# An antibody Fv against an HMA domain-containing protein from Melioribacter

A lone tyrosine stands out in the site studied here, in a loop just beyond a glutamate-rich helix. The site also includes two adjacent histidines flanked by cysteines. The target is an HMA domain-containing protein from Melioribacter, and the binder is an antibody Fv. All structures and effects on binding are judgements drawn from computed models, not measurements.

Target sequence: MNPSGLLFIQYNQEQIYIRKCYKAYKNGGIMQNKEFKIEGMSCHHCVMAVKKELSSLDLESAEVEIGKAVVSYDESKVTEEQIKSAIEEAGYKVVES

Starting design: VH: EVQLQQSGPVLVKPGASVKISCKASGYDFLYGFLHWVRQSNGKSLEWIGRILAKSGRTSYKHNFKDKASLTVDKSSSTAYMELHSLTSEDSAVYYCARQHLDYWGQGTTLTVSS VL: QAVVTQESALTTSPGETVTLTCRSSTGAVGEGLEANWVQEKPDHLFTGLIAGTSNRLPGVPARFSGSLIGDKAALTITGAQTEDEAIYFCALFSDDSYVFGGGTKLTVL

Computed backbone of the complex, before any changes:
Amino acid sequence: MNPSGLLFIQYNQEQIYIRKCYKAYKNGGIMQNKEFKIEGMSCHHCVMAVKKELSSLDLESAEVEIGKAVVSYDESKVTEEQIKSAIEEAGYKVVES
Amino acid sequence: EVQLQQSGPVLVKPGASVKISCKASGYDFLYGFLHWVRQSNGKSLEWIGRILAKSGRTSYKHNFKDKASLTVDKSSSTAYMELHSLTSEDSAVYYCARQHLDYWGQGTTLTVSS
Amino acid sequence: QAVVTQESALTTSPGETVTLTCRSSTGAVGEGLEANWVQEKPDHLFTGLIAGTSNRLPGVPARFSGSLIGDKAALTITGAQTEDEAIYFCALFSDDSYVFGGGTKLTVL
Repeated sequence: MNPSGLLFIQYNQEQIYIRKCYKAYKNGGIMQNKEFKIEGMSCHHCVMAVKKELSSLDLESAEVEIGKAVVSYDESKVTEEQIKSAIEEAGYKVVES
Repeated sequence: EVQLQQSGPVLVKPGASVKISCKASGYDFLYGFLHWVRQSNGKSLEWIGRILAKSGRTSYKHNFKDKASLTVDKSSSTAYMELHSLTSEDSAVYYCARQHLDYWGQGTTLTVSS
Repeated sequence: QAVVTQESALTTSPGETVTLTCRSSTGAVGEGLEANWVQEKPDHLFTGLIAGTSNRLPGVPARFSGSLIGDKAALTITGAQTEDEAIYFCALFSDDSYVFGGGTKLTVL
């Protein structure tokens, strides 16, 4: 490998790293993964109702089962309060903070 | 203990409106949809609609959308159903029921005299 | 419109196992169409027994159980008692609403 090819490879890796940092900074977000414990769910349609309300939010993911939702989201796009409100709009109470 | 206490029996003439109350106690009224159901001639049950006290959000069965109006008063933990343009076909016992249909009010008999 | 069909009447004896069924005209009972079971005793006394097809509600005696039998919901009373004489309604849930069956009158002799 000639010296120019080696420098080009290291330069590109630094540019990729800088772009990843700049993209993360420019998005301004902190990714969260949080479990919300939910009272009042006793059935599969309860799970579907919570999923439906959460689908209106710009979330990275939501895993819903009876008694809880595990949600991944960008704090700059969605607040914890918005997630709680969506779950509660399905009729169920979020019981831990 | 959970209780749903409804207003007393009502006798009205055709064309009238009536407002039936359902006072909740023993649980957090803001959560869990409260359902309204009627029973005609002691036979089948018909679902009318539901309301979530926290937001006031409602859903109605299609044929009750212009017949029933559901509201809540959070401060008194009381739900209301107003029934409009009553006919003799609306004579029934009306119930409120908590989410999952676990606890029911005692029923309110509505008689629309012909 | 969906029609929910139940047996009109069943007779059993104390200590016997009895099963009530609930069928929808629009599809199989299952995850997309779940059943609730409600008991009506004299003087309009309604009490929930089962939600989500198989989940016994708090305070309901263990002799009551909900299940699927083929495409129907089922309420089984294992070791029926005289106080179980009542009318049992099935309610099927979809699209934020319930549709009730006509009720099954259970007689315990």

The prefixes H: and L: mark the binder's heavy and light chains, and unprefixed residues belong to the target. Numbering runs sequentially along each chain and follows no antibody scheme. Each design is built on, and compared with, the best so far, called the working design.

## The histidine pair and the acidic patch

The first design carries L:G52K/L:F93Y, and predicted affinity falls sharply. Beforehand, L:G52 in CDR-L2 grazes C43, and L:F93 in CDR-L3 rests against H45. The variant cannot be placed reliably on the target. Crowding by the lysine or the added hydroxyl is plausible, but neither is tested alone.

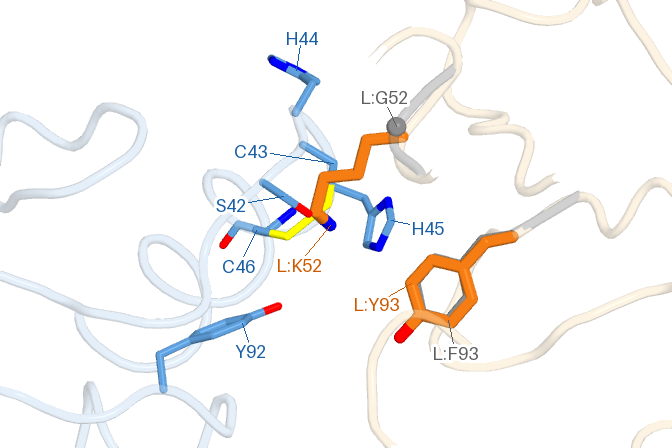
L:G52K/L:F93Y laid onto the earlier pose near S42, C43, H44, H45, C46 and Y92, with old side chains gray, new ones orange and target residues blue. Each close-up shows one of several predicted models, with close polar atoms joined by dashes; only those that persist from model to model count as bonds in the text.

With H:R57K/L:Y98F, predicted affinity holds steady, and the starting design stays in place. H:R57 in CDR-H2 forms salt bridges with E53 and E89. Lysine keeps the bridge to E53 and still lies against E89, which suggests that another long cation can serve in this setting. L:98, in CDR-L3, makes no lasting target contact with either ring.

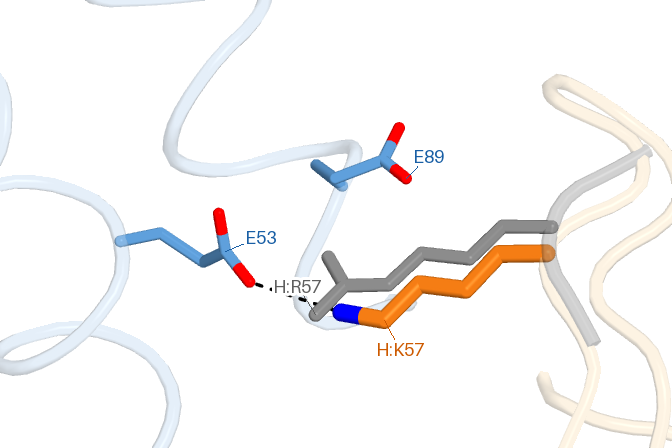
H:R57K beside target residues E53 and E89.

The pair L:E31L/L:F93H is predicted to be advantageous and enters the working design. Leucine at L:31 in CDR-L1 sits against H44 as glutamate did, but without a charge. Histidine at L:93 preserves the ring contact with H45 and adds a hydrogen bond. H45 also gains a bond to the backbone of L:D95, while its side chain loses one to L:E34. Either the less polar cover for H44 or the new partner for H45 could account for the gain.

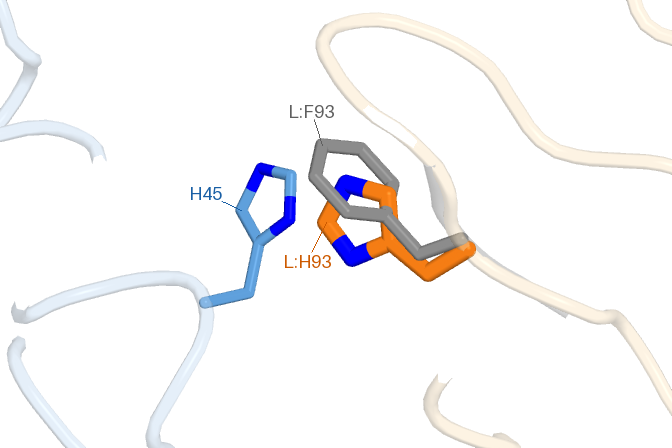
L:F93H beside target residue H45.

Under H:R57W/L:N55S, the modelled interface deteriorates severely. Tryptophan only brushes E89, giving up the arginine's salt bridges and its hydrogen bond to the E89 backbone. H:S55 also loses E89, and H:F33 loses A90. Serine at L:55 in CDR-L2 retains the asparagine's bond to the S42 backbone, so the likelier cause is the bulky, neutral ring facing the acidic patch.

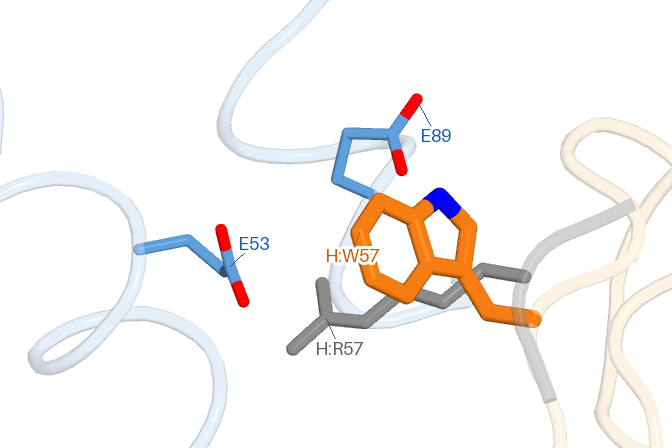
H:R57W with target residues E53 and E89.

Predicted affinity falls with H:Y31F/L:E34D. Phenylalanine at H:31 in CDR-H1 leans on E88 and K93 just as tyrosine does. L:E34, however, lies against H44 and H45 and hydrogen-bonds to their backbone, whereas aspartate merely contacts C43. Being one methylene shorter, it probably cannot reach those backbone groups. Heavy-chain contacts shift too, with H:Q99 trading its bond to Y92 for one to the G91 backbone.

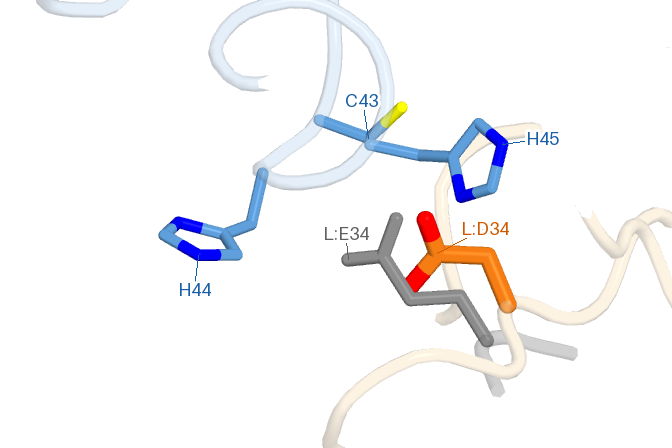
L:E34D near target residues C43, H44 and H45.

## The helix end and the tyrosine loop

Under H:F33W/H:K54R, the modelled interface improves, and both mutations are carried forward. H:F33 in CDR-H1 covers A90 and G91. Tryptophan stays against A90 and hydrogen-bonds to its backbone, which phenylalanine has no donor to do. In CDR-H2, arginine at H:54 exchanges the lysine's salt bridge with E88 for one with E89 and adds a bond to S85. Both new side chains offer more hydrogen bonding, and either may contribute.

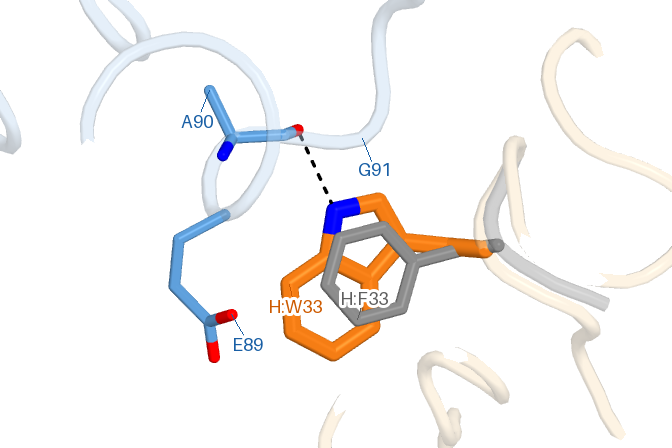
H:F33W beside target residues E89, A90 and G91.

The next design combines H:Q99E/L:N55K/L:Y98F, and predicted affinity rises, making it the working design. Glutamate at H:99 in CDR-H3 keeps the glutamine's hydrogen bond and packing with Y92, and its carboxylate may be the stronger acceptor. Lysine at L:55 gives up the S42 backbone bond, L:F98 has no settled contact, and H:R54 gains a salt bridge with E88. These contacts do not single out a responsible mutation.

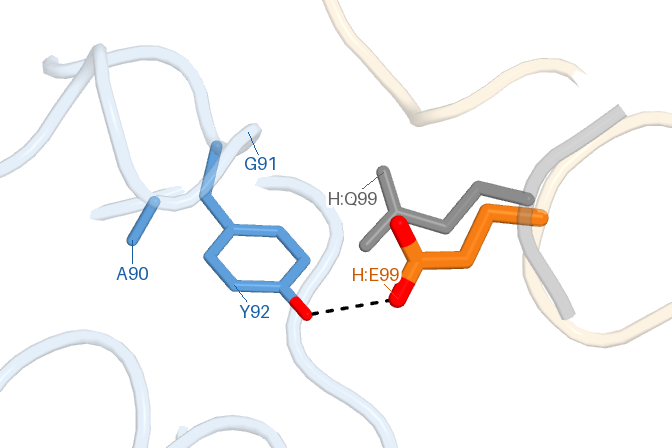
H:Q99E with target residues A90, G91 and Y92.

Together, H:Y31L/H:G32E/H:R57Q are predicted to be highly damaging. In the working design, H:Y31 lies against E88 and K93 and hydrogen-bonds to E88, H:G32 bonds backbone to backbone with G91, and H:R57 bridges E53 and E89. No dependable binding mode emerges for the variant. A glutamate may obstruct the close approach that glycine allows, while glutamine removes a complementary charge.

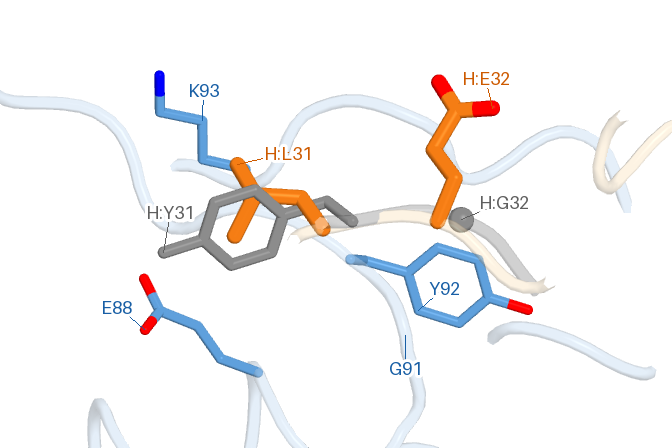
H:Y31L/H:G32E overlaid on the earlier pose, with target residues E88, G91, Y92 and K93.

For H:Y31A/H:S55N/H:R57H, predicted affinity drops steeply. The model finds no convincing placement, so only the former contacts can be read. Alanine removes the ring that meets E88 and K93, asparagine alters a hydrogen-bond partner of E89, and histidine is shorter than arginine and mostly neutral. The hold on the acidic helix probably weakens at several points.

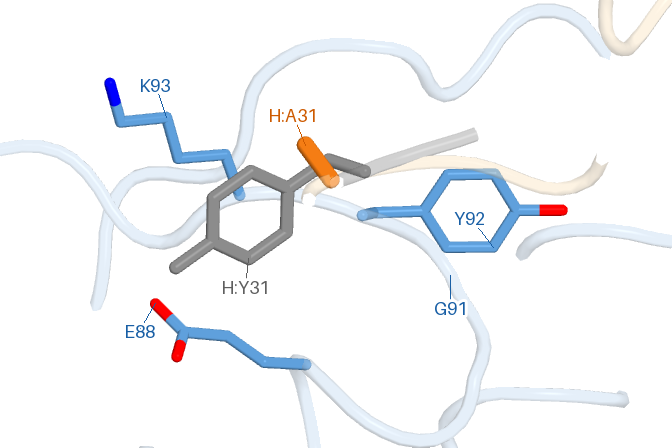
H:Y31A superimposed on the earlier pose, near target residues E88, G91, Y92 and K93.

The combination H:R54K/H:R57F/L:L31H makes the modelled interface deteriorate greatly. Before mutation, the arginines between them engage E53, S85, E88 and E89, and L:L31 touches H44. Afterwards, the position of the Fv is uncertain. As with tryptophan, an uncharged ring at H:57 is a reasonable suspect, though the other mutations may share the cost.

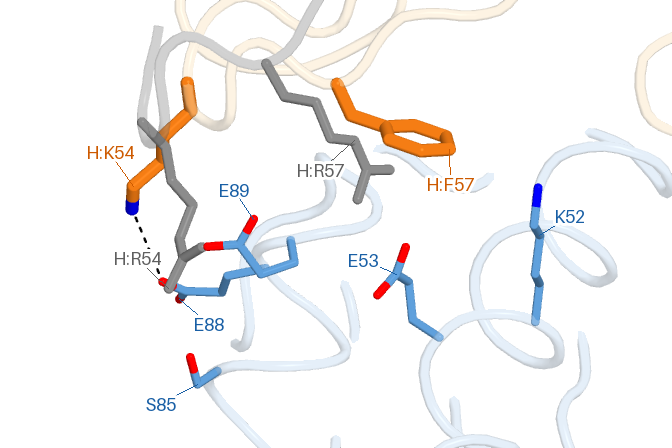
H:R54K/H:R57F among target residues K52, E53, S85, E88 and E89.

## The periphery and the CDR-H3 contacts

H:L30K/L:S94Y is predicted to be tolerated, with no clear gain, and is not adopted. Neither H:30 in CDR-H1 nor L:94 in CDR-L3 touches the target consistently, before or after. That presumably explains why a new charge and a larger side chain matter so little.

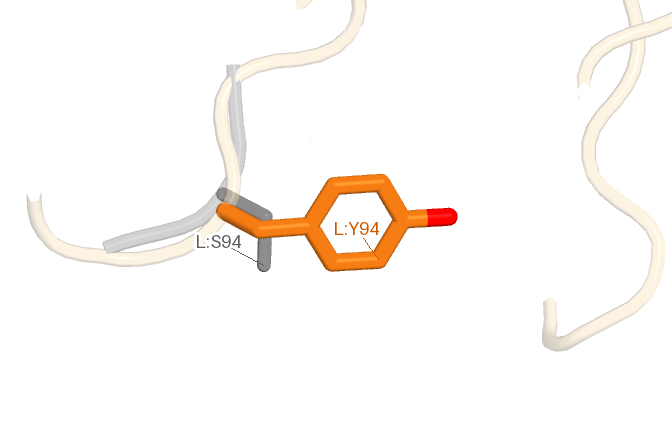
L:S94Y, with no target residue near enough to be drawn.

Predicted affinity declines with H:R57K/H:H100D. Lysine keeps the E53 salt bridge, but this time loses all contact with E89. In CDR-H3, H:H100 bonds to the G40 backbone and rests on S42, while aspartate offers only a hydrogen bond to S42. Because H:R57K appears in an earlier tolerated design, suspicion falls on the aspartate, although lysine may cost more in this background.

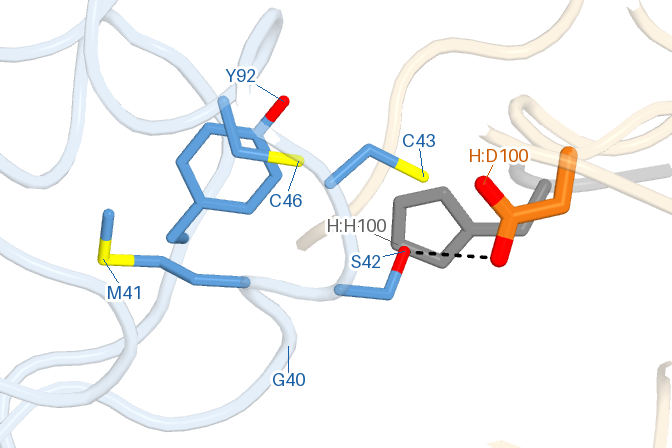
H:H100D with target residues G40, M41, S42, C43, C46 and Y92.

The mutations H:E99V/L:L31D are predicted to be damaging. Valine, short and nonpolar, loses both the hydrogen bond and the packing that H:E99 makes with Y92. Aspartate at L:31 still meets H44 but returns a charge to the leucine's place. Releasing Y92 is the more visible explanation, though it is not isolated.

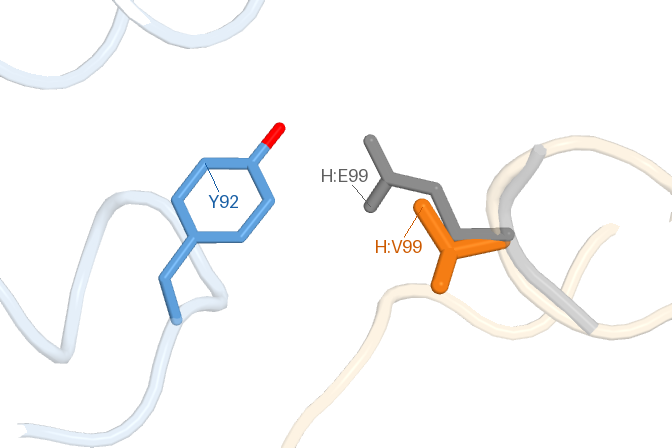
H:E99V beside target residue Y92.

## CDR-H1 and CDR-H2 along the acidic helix

With H:Y31H/H:R57T, predicted affinity falls a long way. Histidine keeps the packing on E88 and K93 but lacks the tyrosine's bond to E88. Threonine hydrogen-bonds to E89 yet cannot replace the arginine's salt bridges. H:G32 also loses its bond to G91, and H:E99 parts from Y92, suggesting that the mutated positions help seat the heavy chain against this loop.

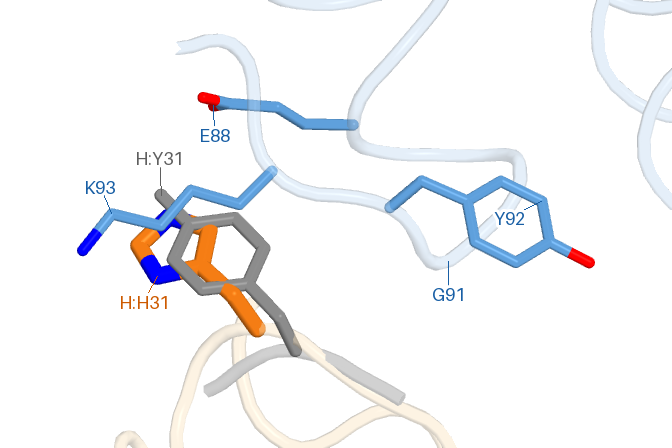
H:Y31H near target residues E88, G91, Y92 and K93.

The modelled interface deteriorates under H:R54K/L:D96Y. Lysine retains the contacts with E88 but loses S85 and E89, consistent with arginine's branched head reaching more partners. L:D96 in CDR-L3 only skims H45, and tyrosine finds no stable contact there. Hydrogen bonds around H45 also rearrange, and H:Y31 loses its bond to E88, so the loss cannot be assigned to lysine alone.

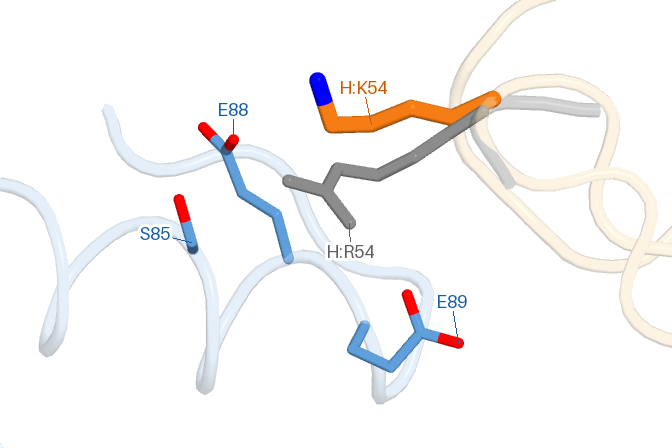
H:R54K with target residues S85, E88 and E89.

The design bearing H:L52Q/L:D96H shows a large fall in predicted affinity. H:L52 in CDR-H2 lies across E89 and G91, and glutamine replaces that packing with a hydrogen bond to the E89 backbone. Histidine at L:96 loses the aspartate's faint touch on H45. H:W33 no longer rests on A90, and the bonds from H:S55 to E89 and L:H93 to H45 disappear. A polar contact seems a poor substitute for the leucine's close fit, although both designs that mutate L:D96 fare worse.

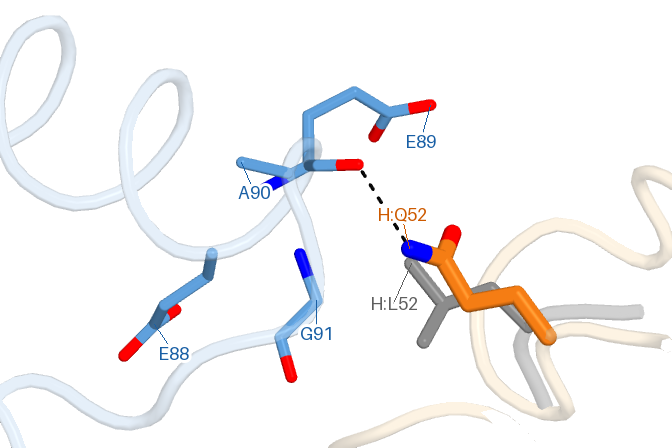
H:L52Q beside target residues E88, E89, A90 and G91.

## The interface as a whole

The best design carries H:F33W/H:K54R/H:Q99E and L:E31L/L:N55K/L:F93H/L:Y98F. Its interface is modelled with confidence, and its predicted affinity is far above that of the starting design.

Final design: VH: EVQLQQSGPVLVKPGASVKISCKASGYDFLYGWLHWVRQSNGKSLEWIGRILARSGRTSYKHNFKDKASLTVDKSSSTAYMELHSLTSEDSAVYYCAREHLDYWGQGTTLTVSS VL: QAVVTQESALTTSPGETVTLTCRSSTGAVGLGLEANWVQEKPDHLFTGLIAGTSKRLPGVPARFSGSLIGDKAALTITGAQTEDEAIYFCALHSDDSFVFGGGTKLTVL

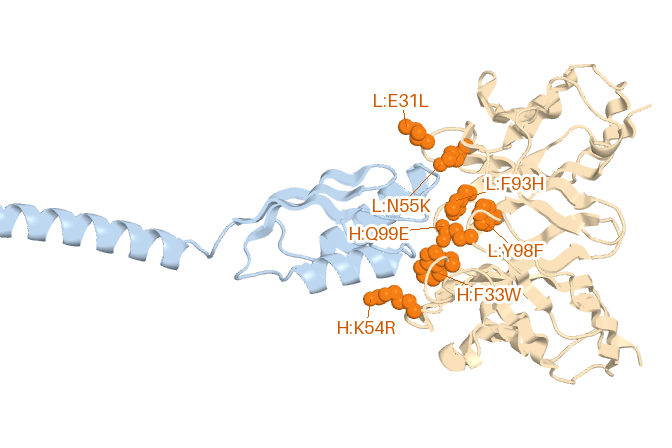
The final complex, with the target pale blue, the binder pale orange and side chains that differ from the start as orange spheres.

At the acidic patch of E53, E88 and E89, the predictions favor long, positive side chains, preferably arginine at H:54 and H:57, supported by the hydroxyl of H:S55. Where the helix becomes a loop, they favor a close fit: tyrosine at H:31, glycine at H:32, tryptophan at H:33 and leucine at H:52, with H:D28 pairing with K93. Y92 is best met by a long hydrogen-bond acceptor at H:99, and G40 and S42 by histidine at H:100. Around H44 and H45, the preferred set is leucine at L:31, a glutamate that reaches the backbone from L:34, and a hydrogen-bonding ring at L:93.

The predictions argue against neutral residues at H:57, since every design containing one fares far worse. They also discourage shortening L:34 or H:99, making H:52 polar, and replacing the glycines at H:32 and L:52 with long, charged side chains. H:30, L:94 and L:98 appear more permissive. Because every design changes several positions, each of these preferences remains an inference from combined mutations.